Interviewer: A histidine sits on a loop between helices of our target, the HTH-type transcriptional repressor NsrR.

The target sequence: MLSQKAKYALKALLYLASQEENHISRTIEIAEGANIPKKFLEQILLDLKRAHFVSSKQGKMGGYYLVKSKNEITLADIHRLFDGAIALLPCASLNFYERCIDCKTESECSLRQGLVLIRDETLKAMEGITVASLVHK

The starting nanobody, numbered sequentially rather than by an antibody scheme: QVKLQESGGGLVQPGESLTLSCAVSVRIDSILTTGWYRQAPGKQREMVASINFNGRAMYLDSVKGRFTVSRDNTKNTVKLQMNSLKPEDTAIYYCNAFRNDGGVFYDYWGQGTQVTVSS

This is the structural model for those sequences.
């Protein structure tokens, strides 16, 4: 489930991706253009910068721009950044794995096998949704 | 908690190479970005090299082409290959991990390893 922070991050990325390739967007421009409260947007942009999705220029002509192609940023990326594991249980997680304490062997756990299947289909769908695919052109 | 342990620092001559290694106490694929910062005496800590969960690396301009950051998910390690070292690279090098723990972003730091390039 996408958090409010992840939703606003996606909206900010969609705004940046809809701009001309060399456009550098000020925070107020993004907030107004994507309908995002400024108080949340400032921290979200810093988190996106720290994760290498956006960068910034300083100065009065400064602002933010995408550092990754809009074709390379997926819904799965944003979910992982802000919300963590996609799996329904930690023992089925790729990136936030924790062993189930009540399973003797993971390879023989039929519950885990079913949850891994759900995770894989969910991840495949989310990896197939790029920022570019969501931009109206 | 995430524990980070650096190794591989030392004293070298200009033009030589070093490899720094950082052992991470959690699965490295649970980390959003990881890499290396450095701090020379009397200066502020600066990012040297960082790699995100998709494998995209970013570098300080003065080290581009000389330094390479990498992750090894199997060994739970982060490495910094430092080639063509210069006296201005002398600093304490810190391993860093940036992680989302339950909706809160945290930075975790190692204790640092000294790199000295003789002048």

How do they meet?

Designer: The binder's CDR2 loop surrounds that histidine, His52, while CDR3 reaches target Asp47, Arg50, Leu81 and Phe82. Every structure and binding effect here is computed, not measured.

Interviewer: Is binding stronger or weaker with Leu32→Ala in CDR1?

Designer: Much stronger, by prediction. Leucine rests against target Leu81; alanine only grazes it, and binder Phe53 now packs there. The smaller side chain may let that ring settle. This becomes the template.

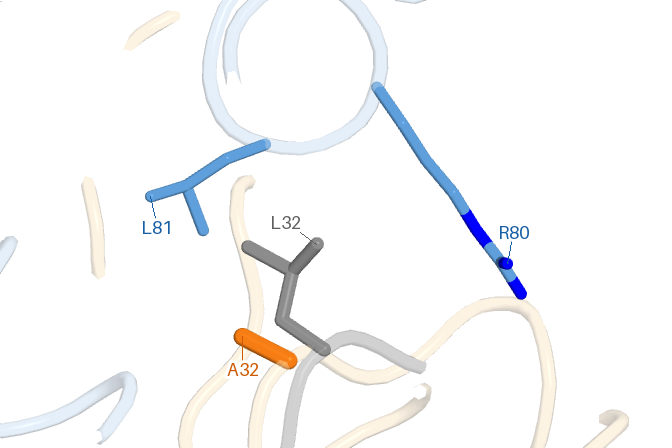
Leu32→Ala near target Arg80 and Leu81, with the old side chain gray, the new orange and target residues blue. In every panel, a dashed line is a polar contact in that particular model; the discussion ignores those that don't recur across predictions.

Interviewer: Briefly, what does Thr33→Val/Phe53→Trp/Phe98→Arg do?

Designer: It sharply erodes predicted binding. In the template, these positions touch target Ala51, Leu81 and Arg50, respectively, among others. No reliable pose emerges, and no single swap can be blamed.

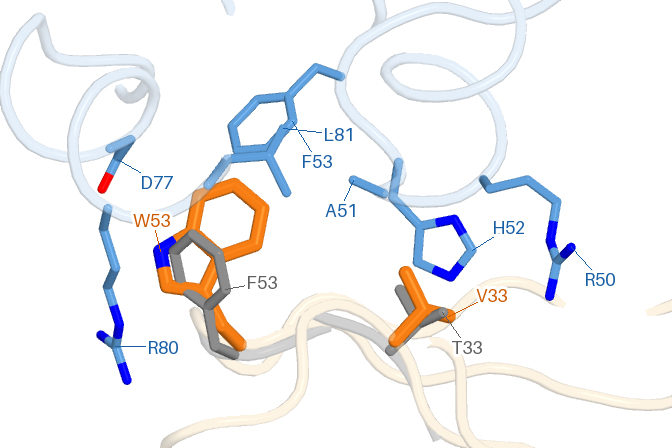
Phe53→Trp and Thr33→Val on the template's pose, near target His52, Phe53 and Leu81.

Interviewer: Does binding go down with Phe53→Trp alone?

Designer: Yes, steeply, in the prediction. Binder Phe53 nestles among target Phe53, Asp77, Arg80 and Leu81. Tryptophan yields no dependable pose, perhaps because its larger ring fits less easily.

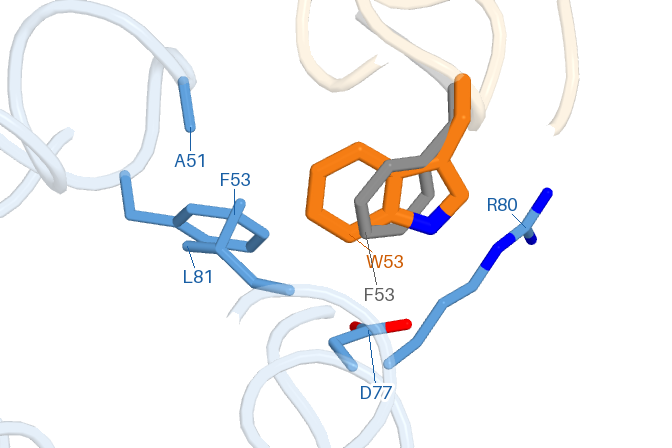
Phe53→Trp on the template's pose, near target Phe53, Asp77 and Arg80.

Interviewer: How does Ser50→Thr/Phe98→Tyr/Asp107→Gly change affinity?

Designer: It is expected to lower it greatly. Binder Ser50 hydrogen-bonds to target His52, while Phe98 packs against target Arg50 and Asp107 salt-bridges it. Losing that charge could matter, but the swaps come together and the new pose is uncertain.

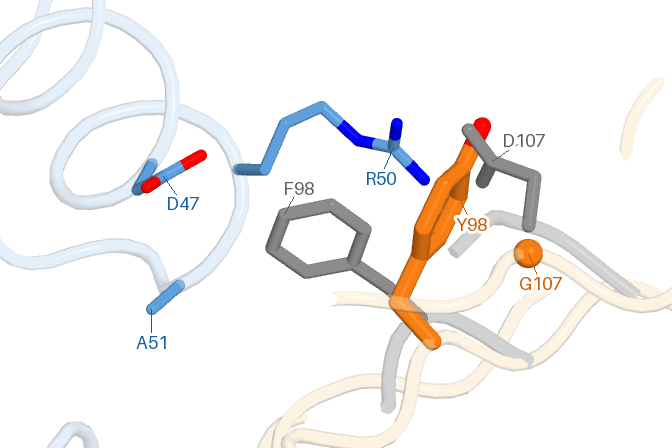
Phe98→Tyr and Asp107→Gly on the template's pose, near target Asp47 and Arg50.

Interviewer: Stronger or weaker with Phe53→Pro?

Designer: Far weaker, as modelled, with no convincing pose. Proline probably cannot fill the ring's place against target Phe53 and Leu81, and it constrains the backbone.

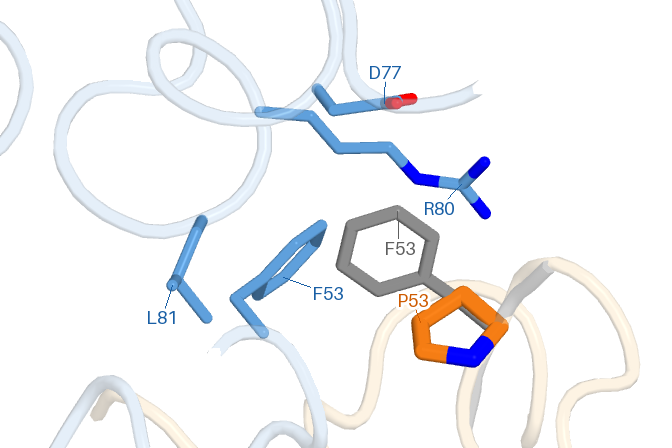
Phe53→Pro on the template's pose, near target Phe53 and Leu81.

Interviewer: What is the effect of Gly103→Lys in CDR3?

Designer: It erodes predicted binding. Glycine skims target Lys5; lysine makes a backbone hydrogen bond to it, and binder Arg56 gains one to target His52. These gains don't explain the decline, though like charges may repel.

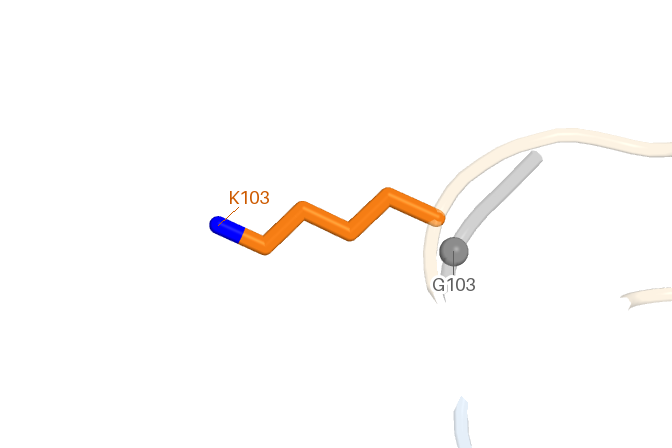
Gly103→Lys, with the old binder laid onto the new pose.

Interviewer: Does binding fall with Arg56→Phe/Phe98→Val/Phe105→Ile?

Designer: Yes, a large fall is predicted, with no trustworthy pose. The design replaces an arginine lying against target Val67 and the CDR3 rings covering target Asp47, Arg50, Leu81 and Phe82. Smaller branched residues may cover that surface poorly.

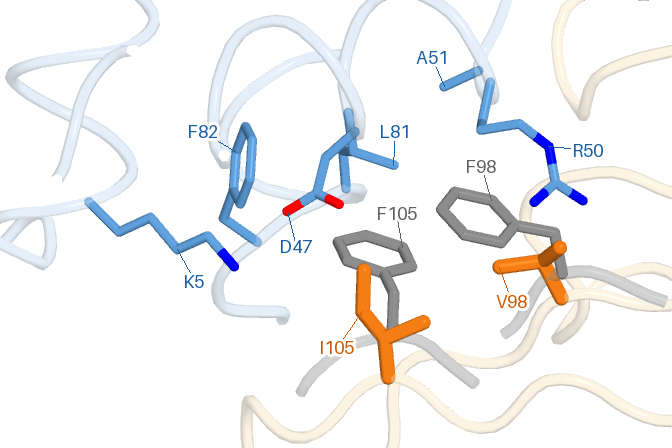
Phe105→Ile and Phe98→Val on the template's pose, near target Asp47, Arg50 and Phe82.

Interviewer: What happens to affinity with Ser50→Ala/Arg56→Gly/Gly103→Ser?

Designer: Computed affinity drops. Positions 50 and 56 let go of target His52 and Val67, while Ser103 makes a backbone hydrogen bond to target Arg80. The whole pose changes, obscuring individual effects.

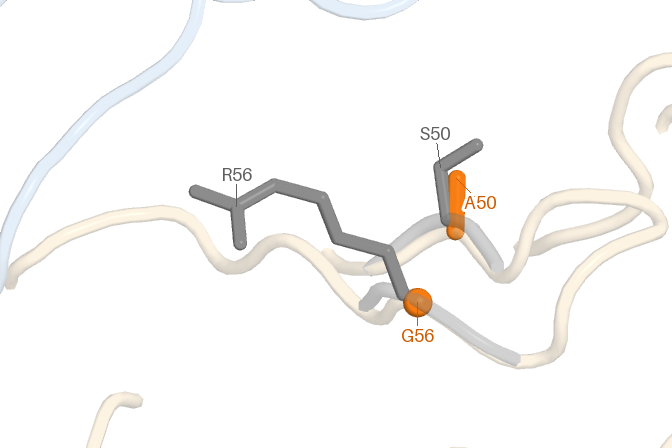
Arg56→Gly and Ser50→Ala, with the old binder laid onto the new pose.

Interviewer: Which word fits Phe98→Met: stronger or weaker?

Designer: Weaker, by a wide predicted margin. Phenylalanine lies against target Asp47 and Arg50; methionine leaves the pose unresolved. A flexible chain apparently substitutes poorly for a flat ring.

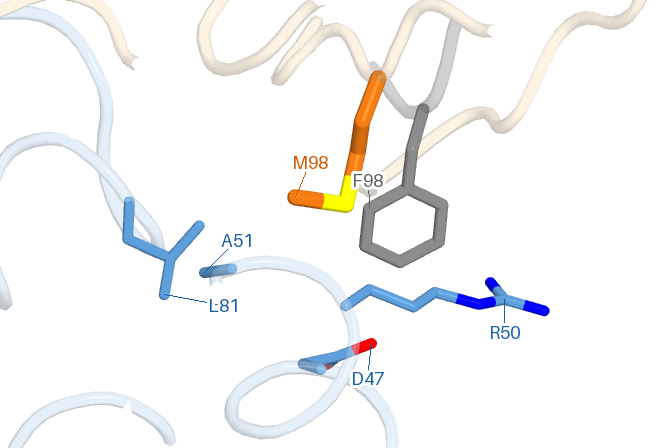
Phe98→Met near target Asp47, Arg50 and Ala51.

Interviewer: What does Arg56→Ser do?

Designer: It boosts predicted binding. Packing against target Val67 gives way to a backbone hydrogen bond with target His52, although binder Thr33 loses its packing. Shedding a long, positive side chain near target Lys68 may help. The template now carries Ala32 and Ser56.

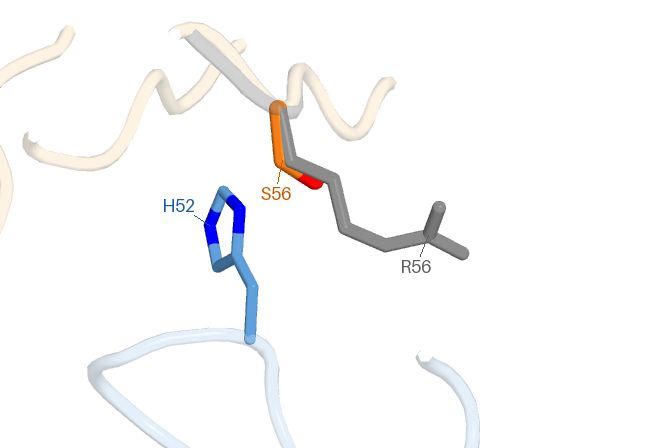
Arg56→Ser near target His52, with the old binder laid onto the new pose.

Interviewer: On this template, does Phe53→Trp reduce binding?

Designer: Yes, modelled binding goes down. Tryptophan touches the same target residues as phenylalanine: Phe53, Asp77, Arg80 and Leu81. Contacts alone don't explain the loss.

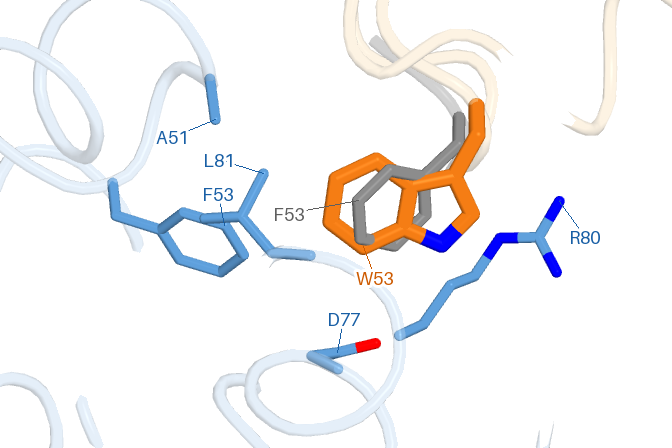
Phe53→Trp near target Phe53, Asp77, Arg80 and Leu81.

Interviewer: How does affinity respond to Asn54→Arg/Phe98→Val/Asp107→Tyr?

Designer: It is predicted to plunge. The original residues hydrogen-bond to target Asp77, pack against target Asp47 and Arg50, and pair with that arginine's charge. Their replacements cannot be placed reliably.

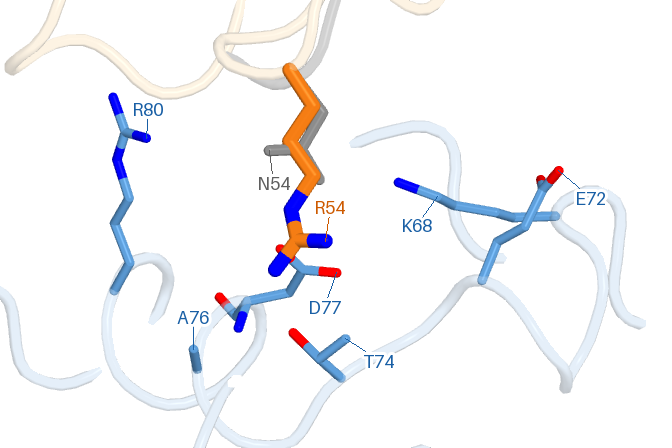
Asn54→Arg on the template's pose, near target Lys68, Asp77 and Arg80.

Interviewer: Stronger or weaker with the reversal Ala32→Leu?

Designer: Much weaker, computationally. Leucine regains target Leu81, but binder Phe53, Met58 and Phe98 lose their packing with target Leu81, Val67 and Asp47, respectively. Bulk here seems to disturb the wider fit.

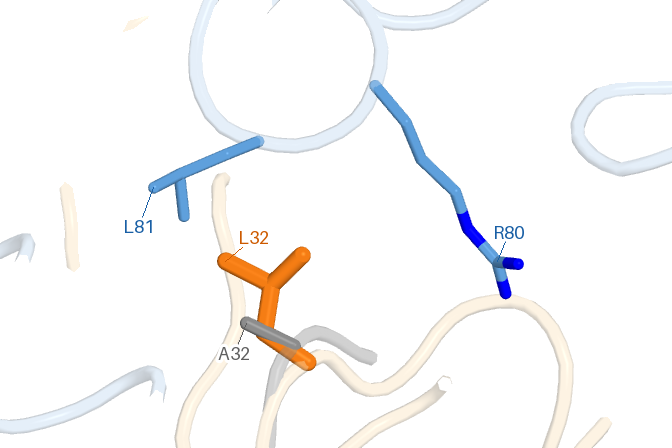
Ala32→Leu near target Arg80 and Leu81.

Interviewer: Sum up Phe53→Trp/Asn54→Tyr/Met58→Gln.

Designer: It erodes expected binding. Tyr54 trades the hydrogen bond with target Asp77 for one to the His52 backbone, and leans on target Phe53 and Lys68. Gln58 keeps target His52 but loses Val67. Trp53 retains its neighbours, yet is unfavorable alone and may contribute.

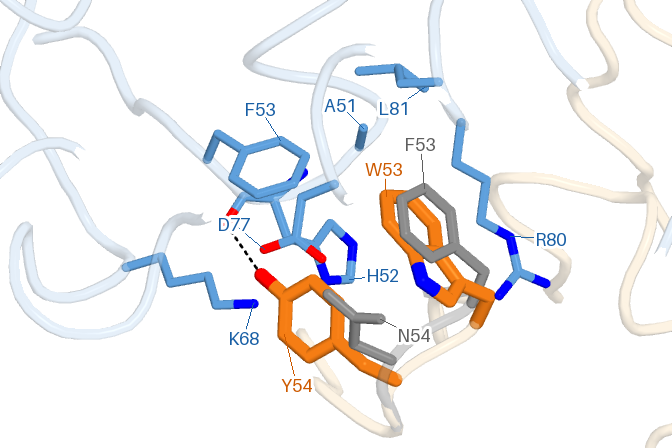
Phe53→Trp and Asn54→Tyr near target His52, Phe53 and Lys68.

Interviewer: Does binding go down after Ile31→Leu?

Designer: No, it stays about level in the prediction. Neither CDR1 residue steadily touches the target. Binder Thr33 and Asn96 lose hydrogen bonds to target Arg50, and Phe98 leaves target Asp47, at no evident cost. The template keeps isoleucine.

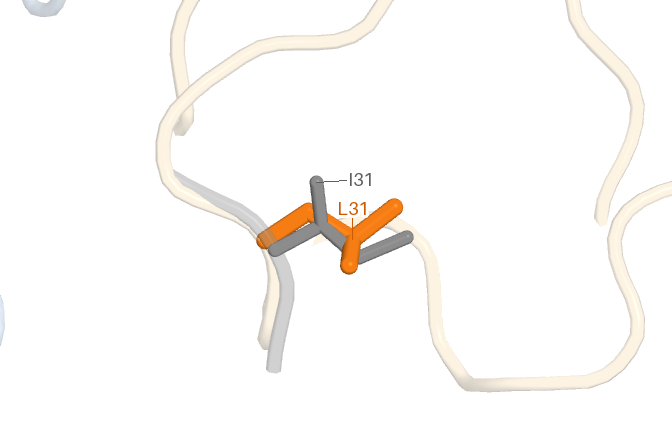
Ile31→Leu in close-up.

Interviewer: How does Asn54→Leu/Phe98→Trp/Asp101→Leu change affinity?

Designer: It is predicted to raise it. Leu54 replaces a hydrogen bond to target Asp77 with packing against that residue and target Phe53. Trp98 keeps target Asp47 and Arg50 and adds Ala51. Position 101 has no stable contact either way. Broader packing may explain the gain, though no swap is isolated. All three enter the template.

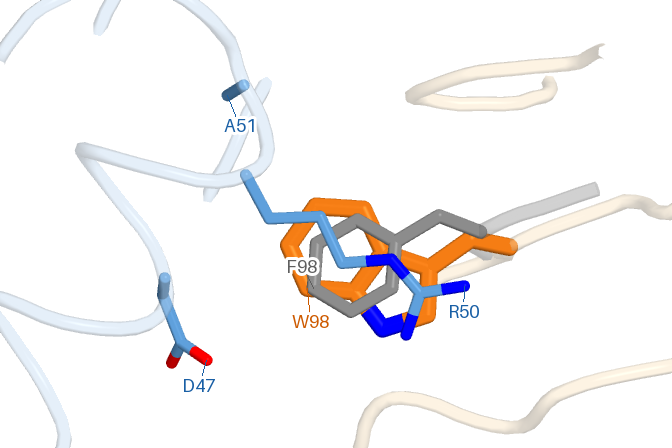
Phe98→Trp near target Asp47, Arg50 and Ala51.

Interviewer: Stronger or weaker with Asp29→Tyr?

Designer: Neither; predicted binding is about equal. Both CDR1 residues make a backbone hydrogen bond to target Arg80, which may be why the side chain matters little. Aspartate stays.

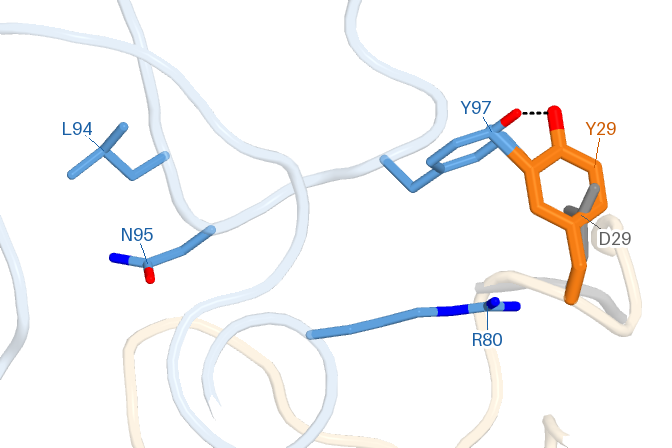
Asp29→Tyr near target Arg80, Leu94 and Asn95.

Interviewer: What does Asp29→Glu/Thr33→Met/Phe105→Leu do to binding?

Designer: It erodes it, as modelled. Glu29 adds target Asn95, and Met33 presses against target Arg50, Ala51 and His52, which threonine only brushes. But Leu105 loses target Asp47 and Leu81, keeping Phe82, while binder Asn52 and Phe53 lose packing with target His52 and Phe53. The losses seem to outweigh the gains.

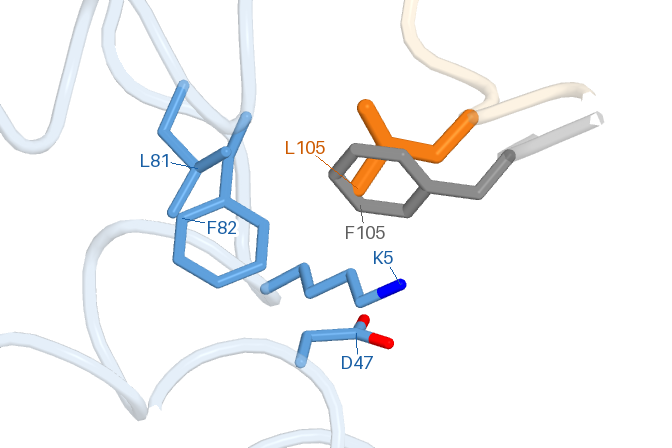
Phe105→Leu near target Asp47, Leu81 and Phe82.

Interviewer: Which design is best overall?

Designer: Leu32→Ala/Asn54→Leu/Arg56→Ser/Phe98→Trp/Asp101→Leu, predicted to bind far better than the start.

Its sequence: QVKLQESGGGLVQPGESLTLSCAVSVRIDSIATTGWYRQAPGKQREMVASINFLGSAMYLDSVKGRFTVSRDNTKNTVKLQMNSLKPEDTAIYYCNAWRNLGGVFYDYWGQGTQVTVSS

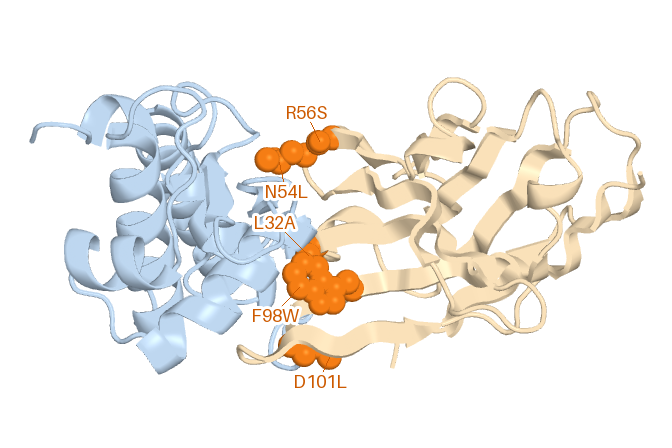
The final complex, target pale blue and binder pale orange, with changed side chains as orange spheres.

Interviewer: What does this target want from a binder?

Designer: The predictions favor phenylalanine at binder position 53, against target Phe53, Asp77, Arg80 and Leu81, with a small residue at 32 apparently leaving it room. They prefer serine to arginine at 56, joining binder Ser50, Asn52 and Met58 around target His52.

In CDR3, they favor phenylalanine or tryptophan at 98, against target Asp47 and Arg50. The best design also has hydrophobic Leu54, aromatic Phe105 and acidic Asp107, the last paired with target Arg50, though evidence for these comes only from combined swaps.

They disfavor leucine at 32, tryptophan or proline at 53, methionine at 98 and lysine at 103. Above all, they favor side chains that fit together, since an added contact can cost others elsewhere.